Researcher: The target is peptidyl-tRNA hydrolase, which frees tRNA from unfinished peptides. Its site combines helices and loops, and the binder is a 63-residue helical minibinder.

Target sequence: MVLVTRDDLKLSKGKLAAQCSHAAVHCAMKAKKKAARLYERWNNLGARKIVLRADDEAHLRQLYAKALEGGLVCDLVKDAGHTEIPPGTVTVLGVGPAPRSAVDAITGDLKLL

Starting binder, our first reference: SEEDRRFVQAYKDIRNAPGISAAKEIAKKIREQYKQGLISKEDKEDLLAFYEDQKERLEKLNQ

Modelled complex:
Amino acid sequence: MVLVTRDDLKLSKGKLAAQCSHAAVHCAMKAKKKAARLYERWNNLGARKIVLRADDEAHLRQLYAKALEGGLVCDLVKDAGHTEIPPGTVTVLGVGPAPRSAVDAITGDLKLL
Amino acid sequence: SEEDRRFVQAYKDIRNAPGISAAKEIAKKIREQYKQGLISKEDKEDLLAFYEDQKERLEKLNQ
């Protein structure tokens, strides 16, 4: 599972952690329904998550489109407006859980947070 | 890498398989690629898990 953040947002550490956690929960729930055997492999191997950096919302949406085209579990997280940013702001893209090679084909050139 | 390209192609072939018979042929190819050392054990197990998920989906569509 990969969690892609926006470099152009100045989120507090707590807010960023909460948004990443939201993406991870949604992606795990989707995978359990849509690809249960891939989900169970990921979960049983330690539920690994990697946090990466994208430039902005447009970059997140390009990666999201690639994940959808690849048939991967993904979730584009929008802030609900309980925080320091406008409601509906796209904050994090979750991709997976999915096989490492499939996720790397989409996000393998991104830098770690 | 060449291994990553083989993985992505196999994944797409499973996803796009028109029926269970085609999916089974792709799974046979994946097992053969592993025996030939062309894919890792981890990649084989991931692809076969995805194949089983896809086969189950195709079986439900035939009900």
């Amino acid at each position: 599972m990969v969690l892609v953040t926006r470099d152009d947002l100045k989120l507090s550490k707590g807010k960023l952690a909460a948004q990443c956690s939201h993406a991870a929960v949604h992606c795990a729930m989707k995978a359990k329904k849509k690809a249960a055997r891939l989900y169970e492999r990921w979960n049983n191997l330690g539920a690994r998550k990697i946090v990466l950096r994208a430039d902005d919302e447009a970059h997140l949406r390009q990666l999201y489109a690639k994940a959808l085209e690849g048939g991967l579990v993904c979730d584009l997280v929008k802030d609900a407006g309980h925080t320091e940013i406008p409601p509906g702001t796209v904050t994090v893209l979750g991709v997976g859980p999915a096989p490492r090679s499939a996720v790397d084909a989409i996000t393998g050139d991104l830098k770690l947070l | 890498s060449e291994e990553d390209r083989r993985f992505v192609q196999a994944y797409k072939d499973i996803r796009n398989a028109p029926g269970i018979s085609a999916a089974k042929e792709i799974a046979k190819k994946i097992r053969e690629q592993y025996k030939q050392g062309l894919i890792s054990k981890e990649d084989k197990e991931d692809l076969l898990a995805f194949y089983e998920d896809q086969k189950e989906r195709l079986e439900k569509l035939n009900q």

Modeller: All structures and binding outcomes here are computed predictions, not measurements.

Researcher: In the binder's first helix, Tyr11 rests against target Leu72 and Pro99. Does Tyr11Phe raise, lower or preserve binding?

Modeller: It is predicted to preserve it, so the reference stays. Phenylalanine keeps both contacts, suggesting that the hydroxyl adds little.

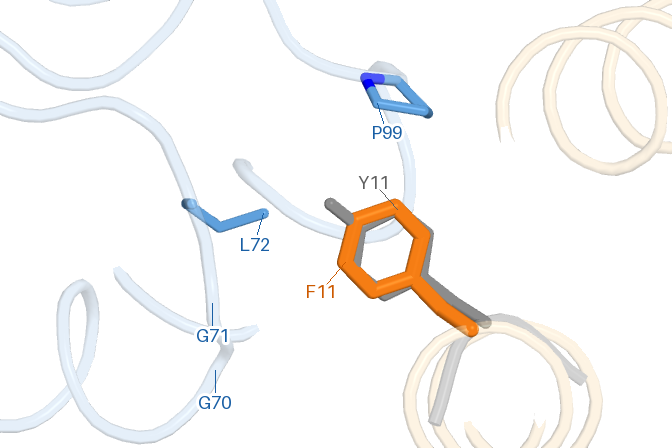
Tyr11Phe near target Leu72 and Pro99, with the old side chain gray, the new one orange and target residues blue. Here and below, any dashes link polar atoms that lie close in one sampled model; the text goes by what most predictions agree on, which may be fewer bonds.

Researcher: On the same helix, Phe7 touches target Pro99, Ser101 and Ala102. Would you expect Phe7Tyr to destabilise the complex?

Modeller: Yes, it is predicted to. The mutant has no reliable pose, but burying an unpaired hydroxyl could be costly.

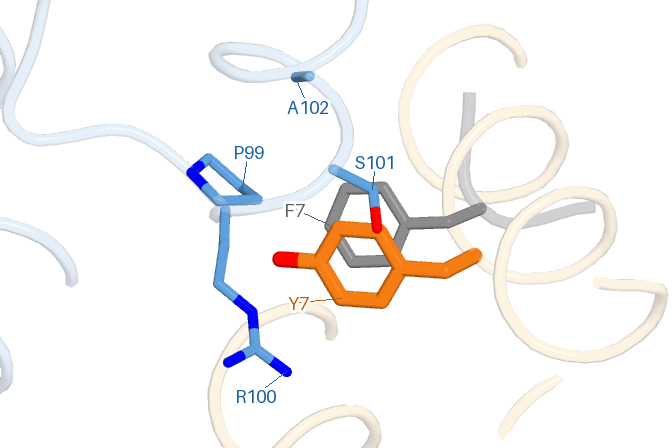
Phe7Tyr beside target Pro99, Ser101 and Ala102.

Researcher: In the binder's third helix, Asp46 forms a salt bridge with target Arg41 and touches Pro99. Would Asp46Ile hurt the binder's grip?

Modeller: Yes, predicted binding weakens. The binder's placement becomes uncertain, plausibly because isoleucine cannot pair with arginine's charge.

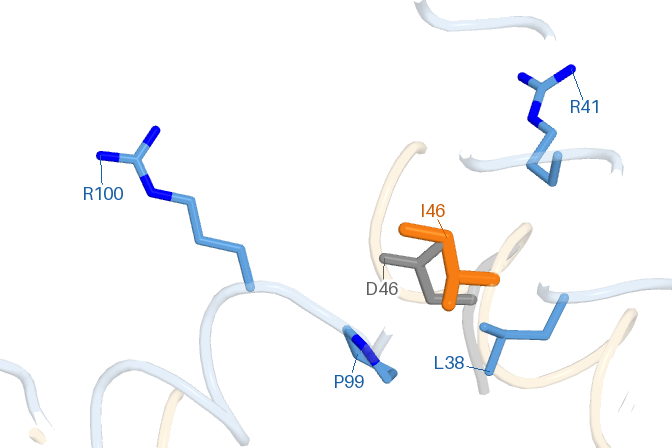
Asp46Ile near target Arg41 and Pro99.

Researcher: Further along, binder Asp53 touches target Ala35 and Arg37, hydrogen-bonds to the Arg37 and Leu38 backbone, and pairs with Arg37's charge. True or false: Asp53Glu alters binding very little.

Modeller: False; predicted binding deteriorates, and no dependable pose emerges. An extra methylene may push the carboxylate out of register with that backbone.

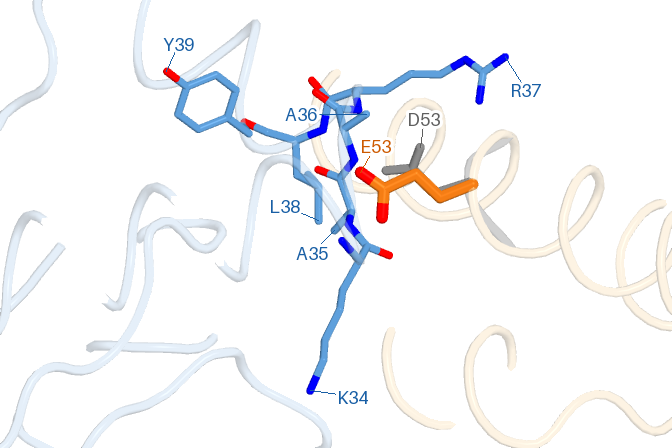
Asp53Glu overlaid on the reference pose, near target Ala35, Arg37 and Leu38.

Researcher: Back at binder Asp46, which contacts target Arg41 and Pro99, is complex formation favoured or disfavoured by Asp46Glu?

Modeller: Disfavoured, in the prediction. Its contacts are unresolved, but the charge is unchanged, so length probably matters too.

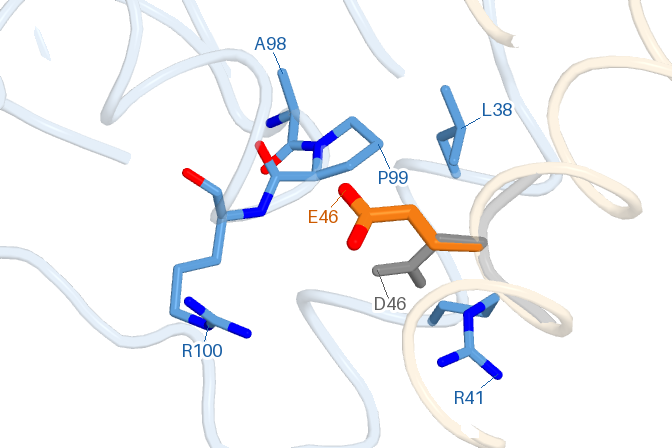
Asp46Glu overlaid on the reference pose, near target Arg41 and Pro99.

Researcher: Binder Arg15, in the first helix, lies against target Gly71. Would Arg15Asp bind less well than the reference?

Modeller: Yes, less well as modelled, with no trustworthy placement. Aspartate may be too short for that loop, or be repelled by target Glu69.

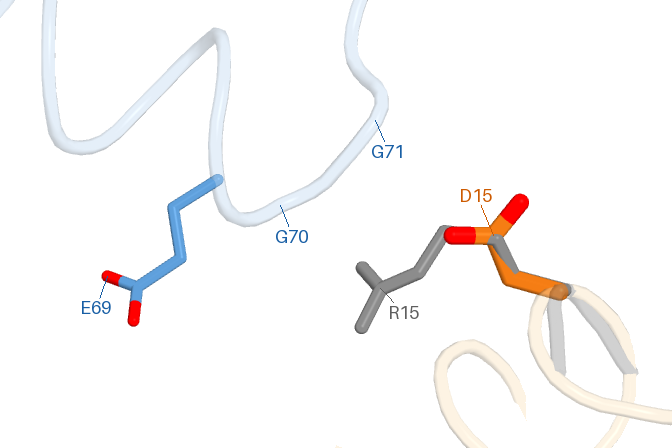
Arg15Asp overlaid on the reference pose, near target Glu69 and Gly71.

Researcher: Binder Phe50, in the third helix, leans on target Leu38. Does Phe50Tyr raise, lower or preserve binding?

Modeller: Predicted binding is preserved, and the reference stands. The ring still meets Leu38, so the hydroxyl seems tolerated, although binder Ala49 loses contact with target Arg37.

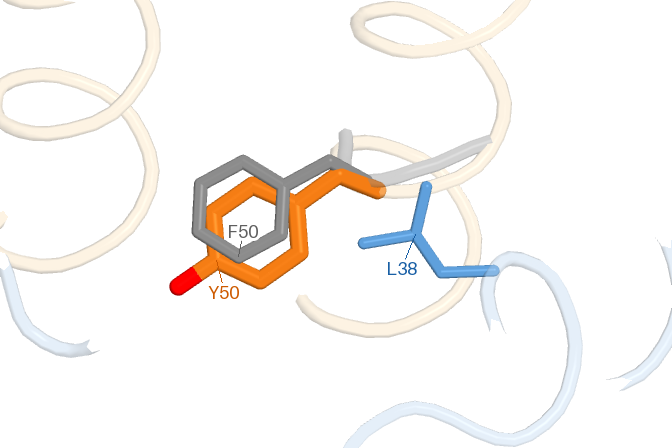
Phe50Tyr beside target Leu38.

Researcher: Arg15Glu replaces the binder arginine that touches target Gly71. Would it destabilise the complex?

Modeller: Yes, the complex is expected to be less stable, and its geometry is uncertain. Both acids fare worse, suggesting that negative charge near target Glu69, or losing arginine's reach, is unfavourable.

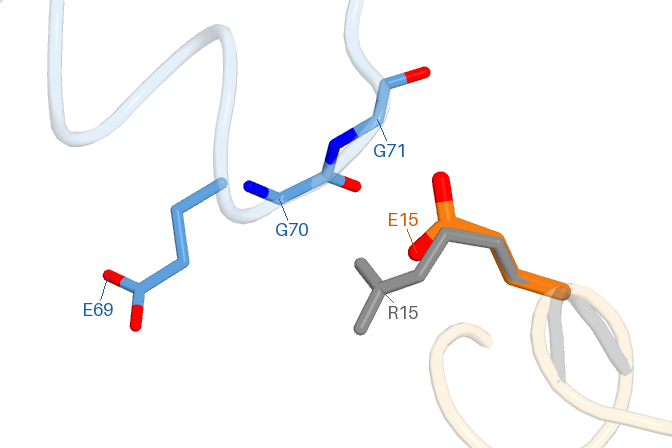
Arg15Glu overlaid on the reference pose, near target Glu69 and Gly71.

Researcher: Early in the binder's first helix, Asp4 only grazes target Ser101. Would Asp4Leu hurt the grip?

Modeller: No, it improves the predicted grip and becomes the reference. Leucine settles against Ser101, probably because it is easier to bury than a charge. Elsewhere, binder Glu42 gains a salt bridge with target Arg100, and binder Asp53 a hydrogen bond to target Ala36's backbone.

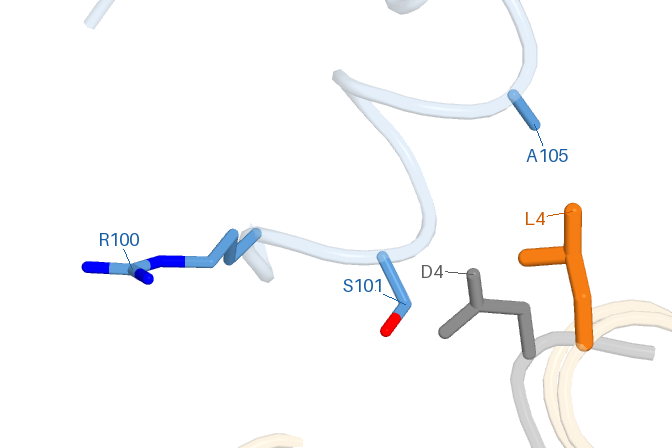
Asp4Leu near target Arg100, Ser101 and Ala105.

Researcher: Binder Asp46 hydrogen-bonds to target Arg100's backbone in this reference, besides contacting Arg41 and Pro99. True or false: Asp46Glu makes little difference here.

Modeller: False; predicted binding deteriorates sharply. No credible pose remains, again suggesting that these contacts need the shorter acid.

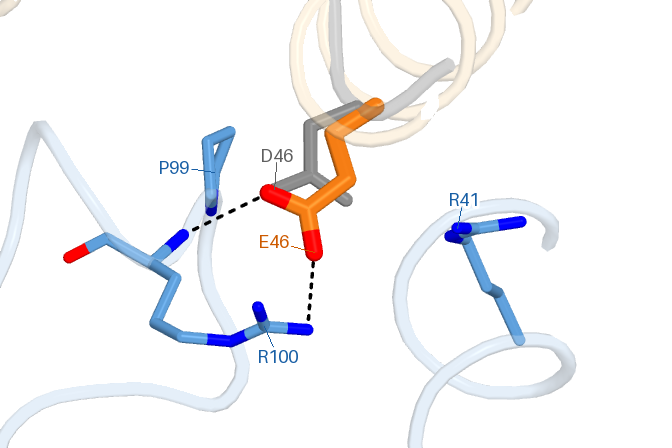
Asp46Glu beside target Arg41, Pro99 and Arg100.

Researcher: Phe50Ala removes the binder ring resting on target Leu38. Is complex formation favoured or disfavoured?

Modeller: Favoured, by prediction, so Ala50 joins Leu4 in the reference. Alanine hardly reaches Leu38, but binder Ala49 now meets it. Less bulk may let the helix seat better.

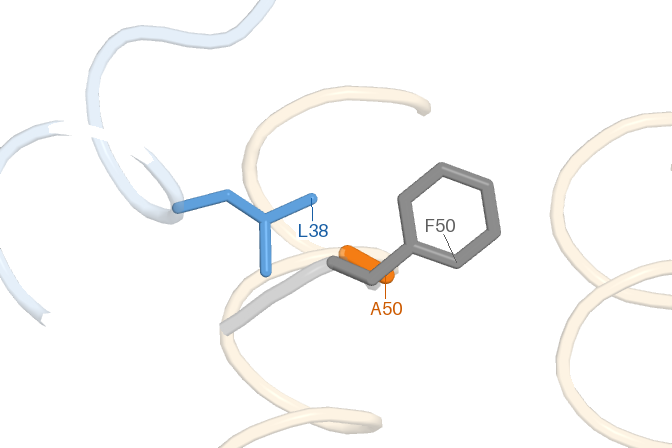
Phe50Ala beside target Leu38.

Researcher: Glu42, in the binder's third helix, forms that salt bridge with target Arg100. Would Glu42Asp bind less well?

Modeller: No, about as well in the model, and the reference keeps glutamate. Aspartate loses the bridge and merely brushes target Arg41, so the bridge appears dispensable.

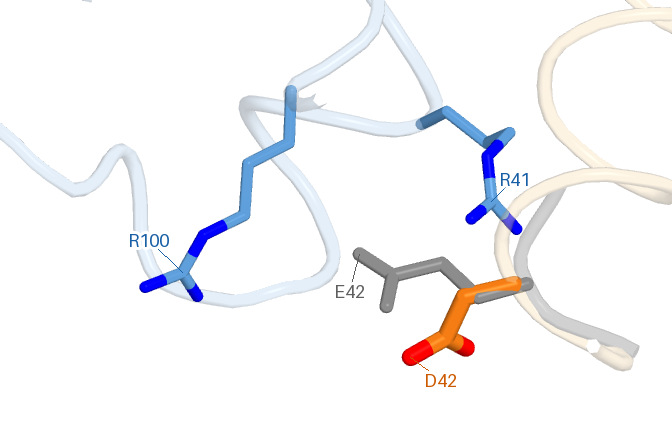
Glu42Asp near target Arg41 and Arg100.

Researcher: Binder Ala50 makes only slight contact with target Leu38. Does Ala50Val raise, lower or preserve binding?

Modeller: It lowers predicted binding. Valine makes fuller contact with Leu38, but binder Tyr11 loses target Ala102. As with the aromatic rings, extra bulk may interfere with seating.

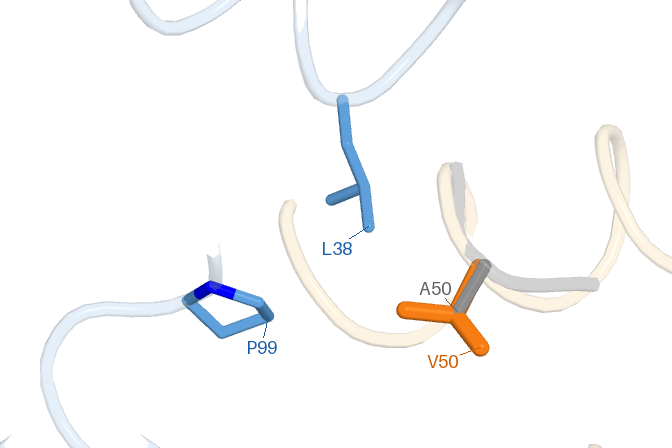
Ala50Val near target Leu38 and Pro99.

Researcher: Binder Asp53 now hydrogen-bonds to the backbone of target Ala36, Arg37 and Leu38, still touching Ala35 and pairing with Arg37. Would Asp53Glu destabilise this complex?

Modeller: Yes, that is the prediction. Glutamate loses the salt bridge and the Leu38 hydrogen bond, probably through excess length. Binder Ala49 also loses target Arg37. New contacts from binder Leu4 to target Asp104 and binder Tyr11 to target Leu38 apparently cannot compensate.

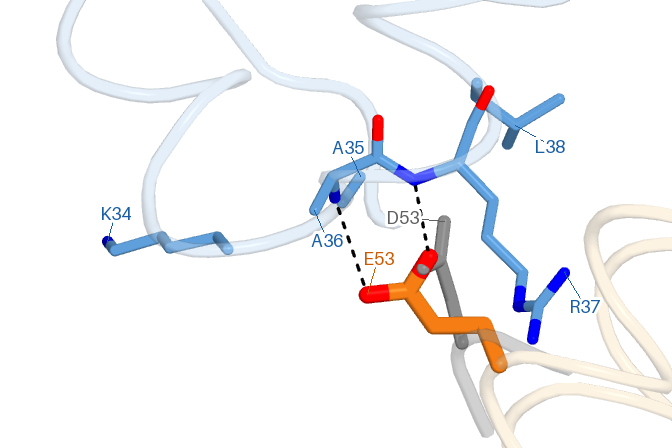
Asp53Glu beside target Ala35, Ala36, Arg37 and Leu38.

Researcher: Val8, in the binder's first helix, scarcely reaches target Ala105. Would Val8Phe hurt the grip?

Modeller: No, the modelled grip improves, and Phe8 enters the reference. The ring meets target Lys66, Gly70, Ala105 and Ile106, probably filling space valine leaves empty. Binder Leu4, Tyr11 and Lys12 gain contacts with target Asp104, Leu38 and Glu69, respectively. Meanwhile, binder Glu42 loses its salt bridge, and binder Ala49 loses target Arg37 and Leu38.

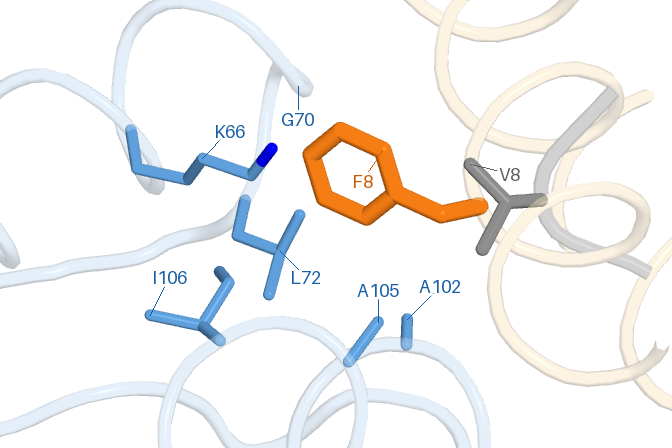
Val8Phe among target Lys66, Gly70, Ala105 and Ile106.

Researcher: Binder Asp53 retains its salt bridge with target Arg37 and its backbone bonds to Arg37 and Leu38. True or false: Asp53Tyr alters binding very little.

Modeller: False; predicted binding deteriorates greatly, leaving no well-defined pose. A bulky, neutral ring presumably cannot replace the compact carboxylate.

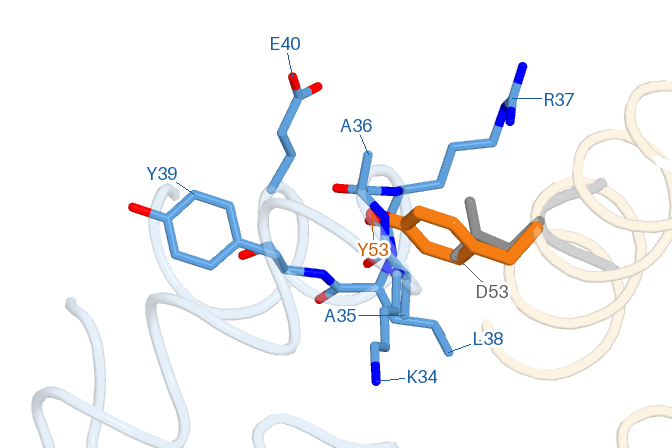
Asp53Tyr overlaid on the reference pose, near target Ala35, Arg37 and Leu38.

Researcher: Binder Tyr11 now touches target Leu38, Leu72, Pro99 and Ala102. Does Tyr11Ala favour or disfavour complex formation?

Modeller: It is predicted to disfavour it strongly. The binder cannot be placed reliably, likely because removing the ring leaves this hydrophobic patch uncovered.

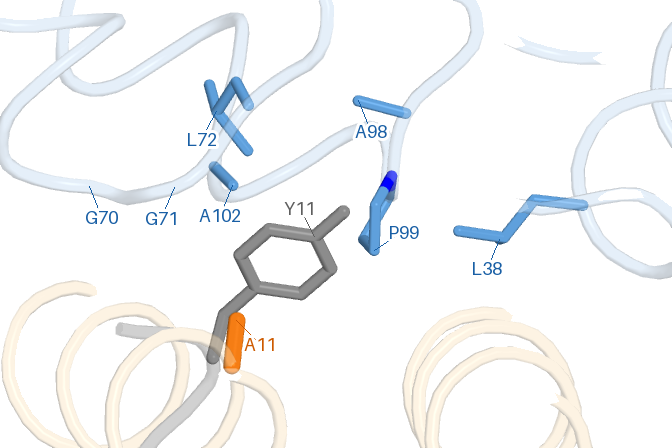
Tyr11Ala among target Leu38, Leu72, Pro99 and Ala102.

Researcher: Binder Phe7 still sits against target Pro99, Ser101 and Ala102. Would Phe7Met bind less well than the reference?

Modeller: No, it is expected to bind about as well, so Phe7 stays. Methionine keeps only Ser101. Binder Tyr11 loses target Ala102, and binder Arg15 and Asn16 lose hydrogen bonds to the target backbone. Gains may offset this: binder Phe8 meets target Leu72, binder Asp46 meets target Leu38, and Arg15 bonds to target Lys34's backbone.

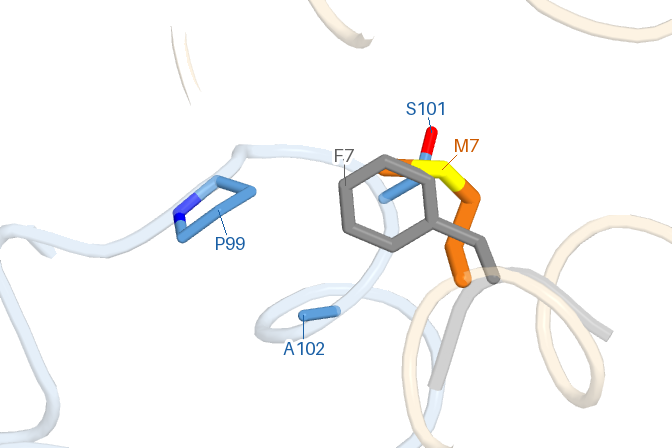
Phe7Met beside target Pro99, Ser101 and Ala102.

Researcher: Which design is best overall?

Modeller: Asp4Leu/Val8Phe/Phe50Ala, which is predicted to bind far better than the start and has a confidently modelled interface.

Its sequence: SEELRRFFQAYKDIRNAPGISAAKEIAKKIREQYKQGLISKEDKEDLLAAYEDQKERLEKLNQ

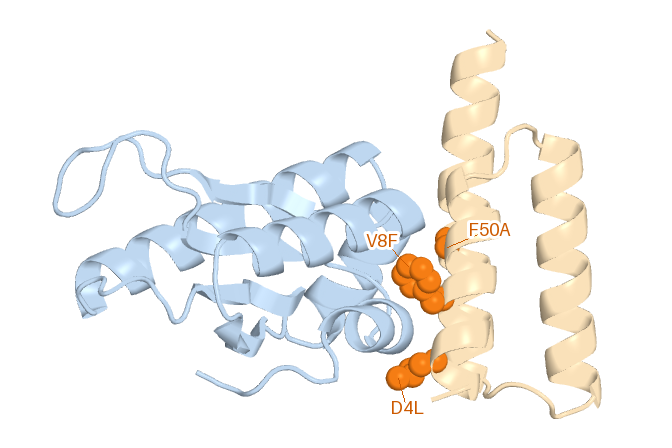
The final complex, with the target pale blue, the binder pale orange and side chains that differ from the start as orange spheres.

Researcher: What does this target want from a binder?

Modeller: The predictions favour a hydrophobic face on the binder's first helix: leucine at 4 against target Ser101, phenylalanine at 8 against Ala105 and Ile106, and an aromatic ring at 11 over Leu72 and Pro99. Binder position 7 accepts phenylalanine or methionine, and arginine suits 15.

On the third helix, they favour short acids: Asp46 for target Arg41, and Asp53 for target Arg37 and the neighbouring backbone. Between these, alanine does best of the residues tried at 50.

They argue against tyrosine at 7, removing the ring at 11, acids at 15, and replacing Asp46 or Asp53, even with glutamate.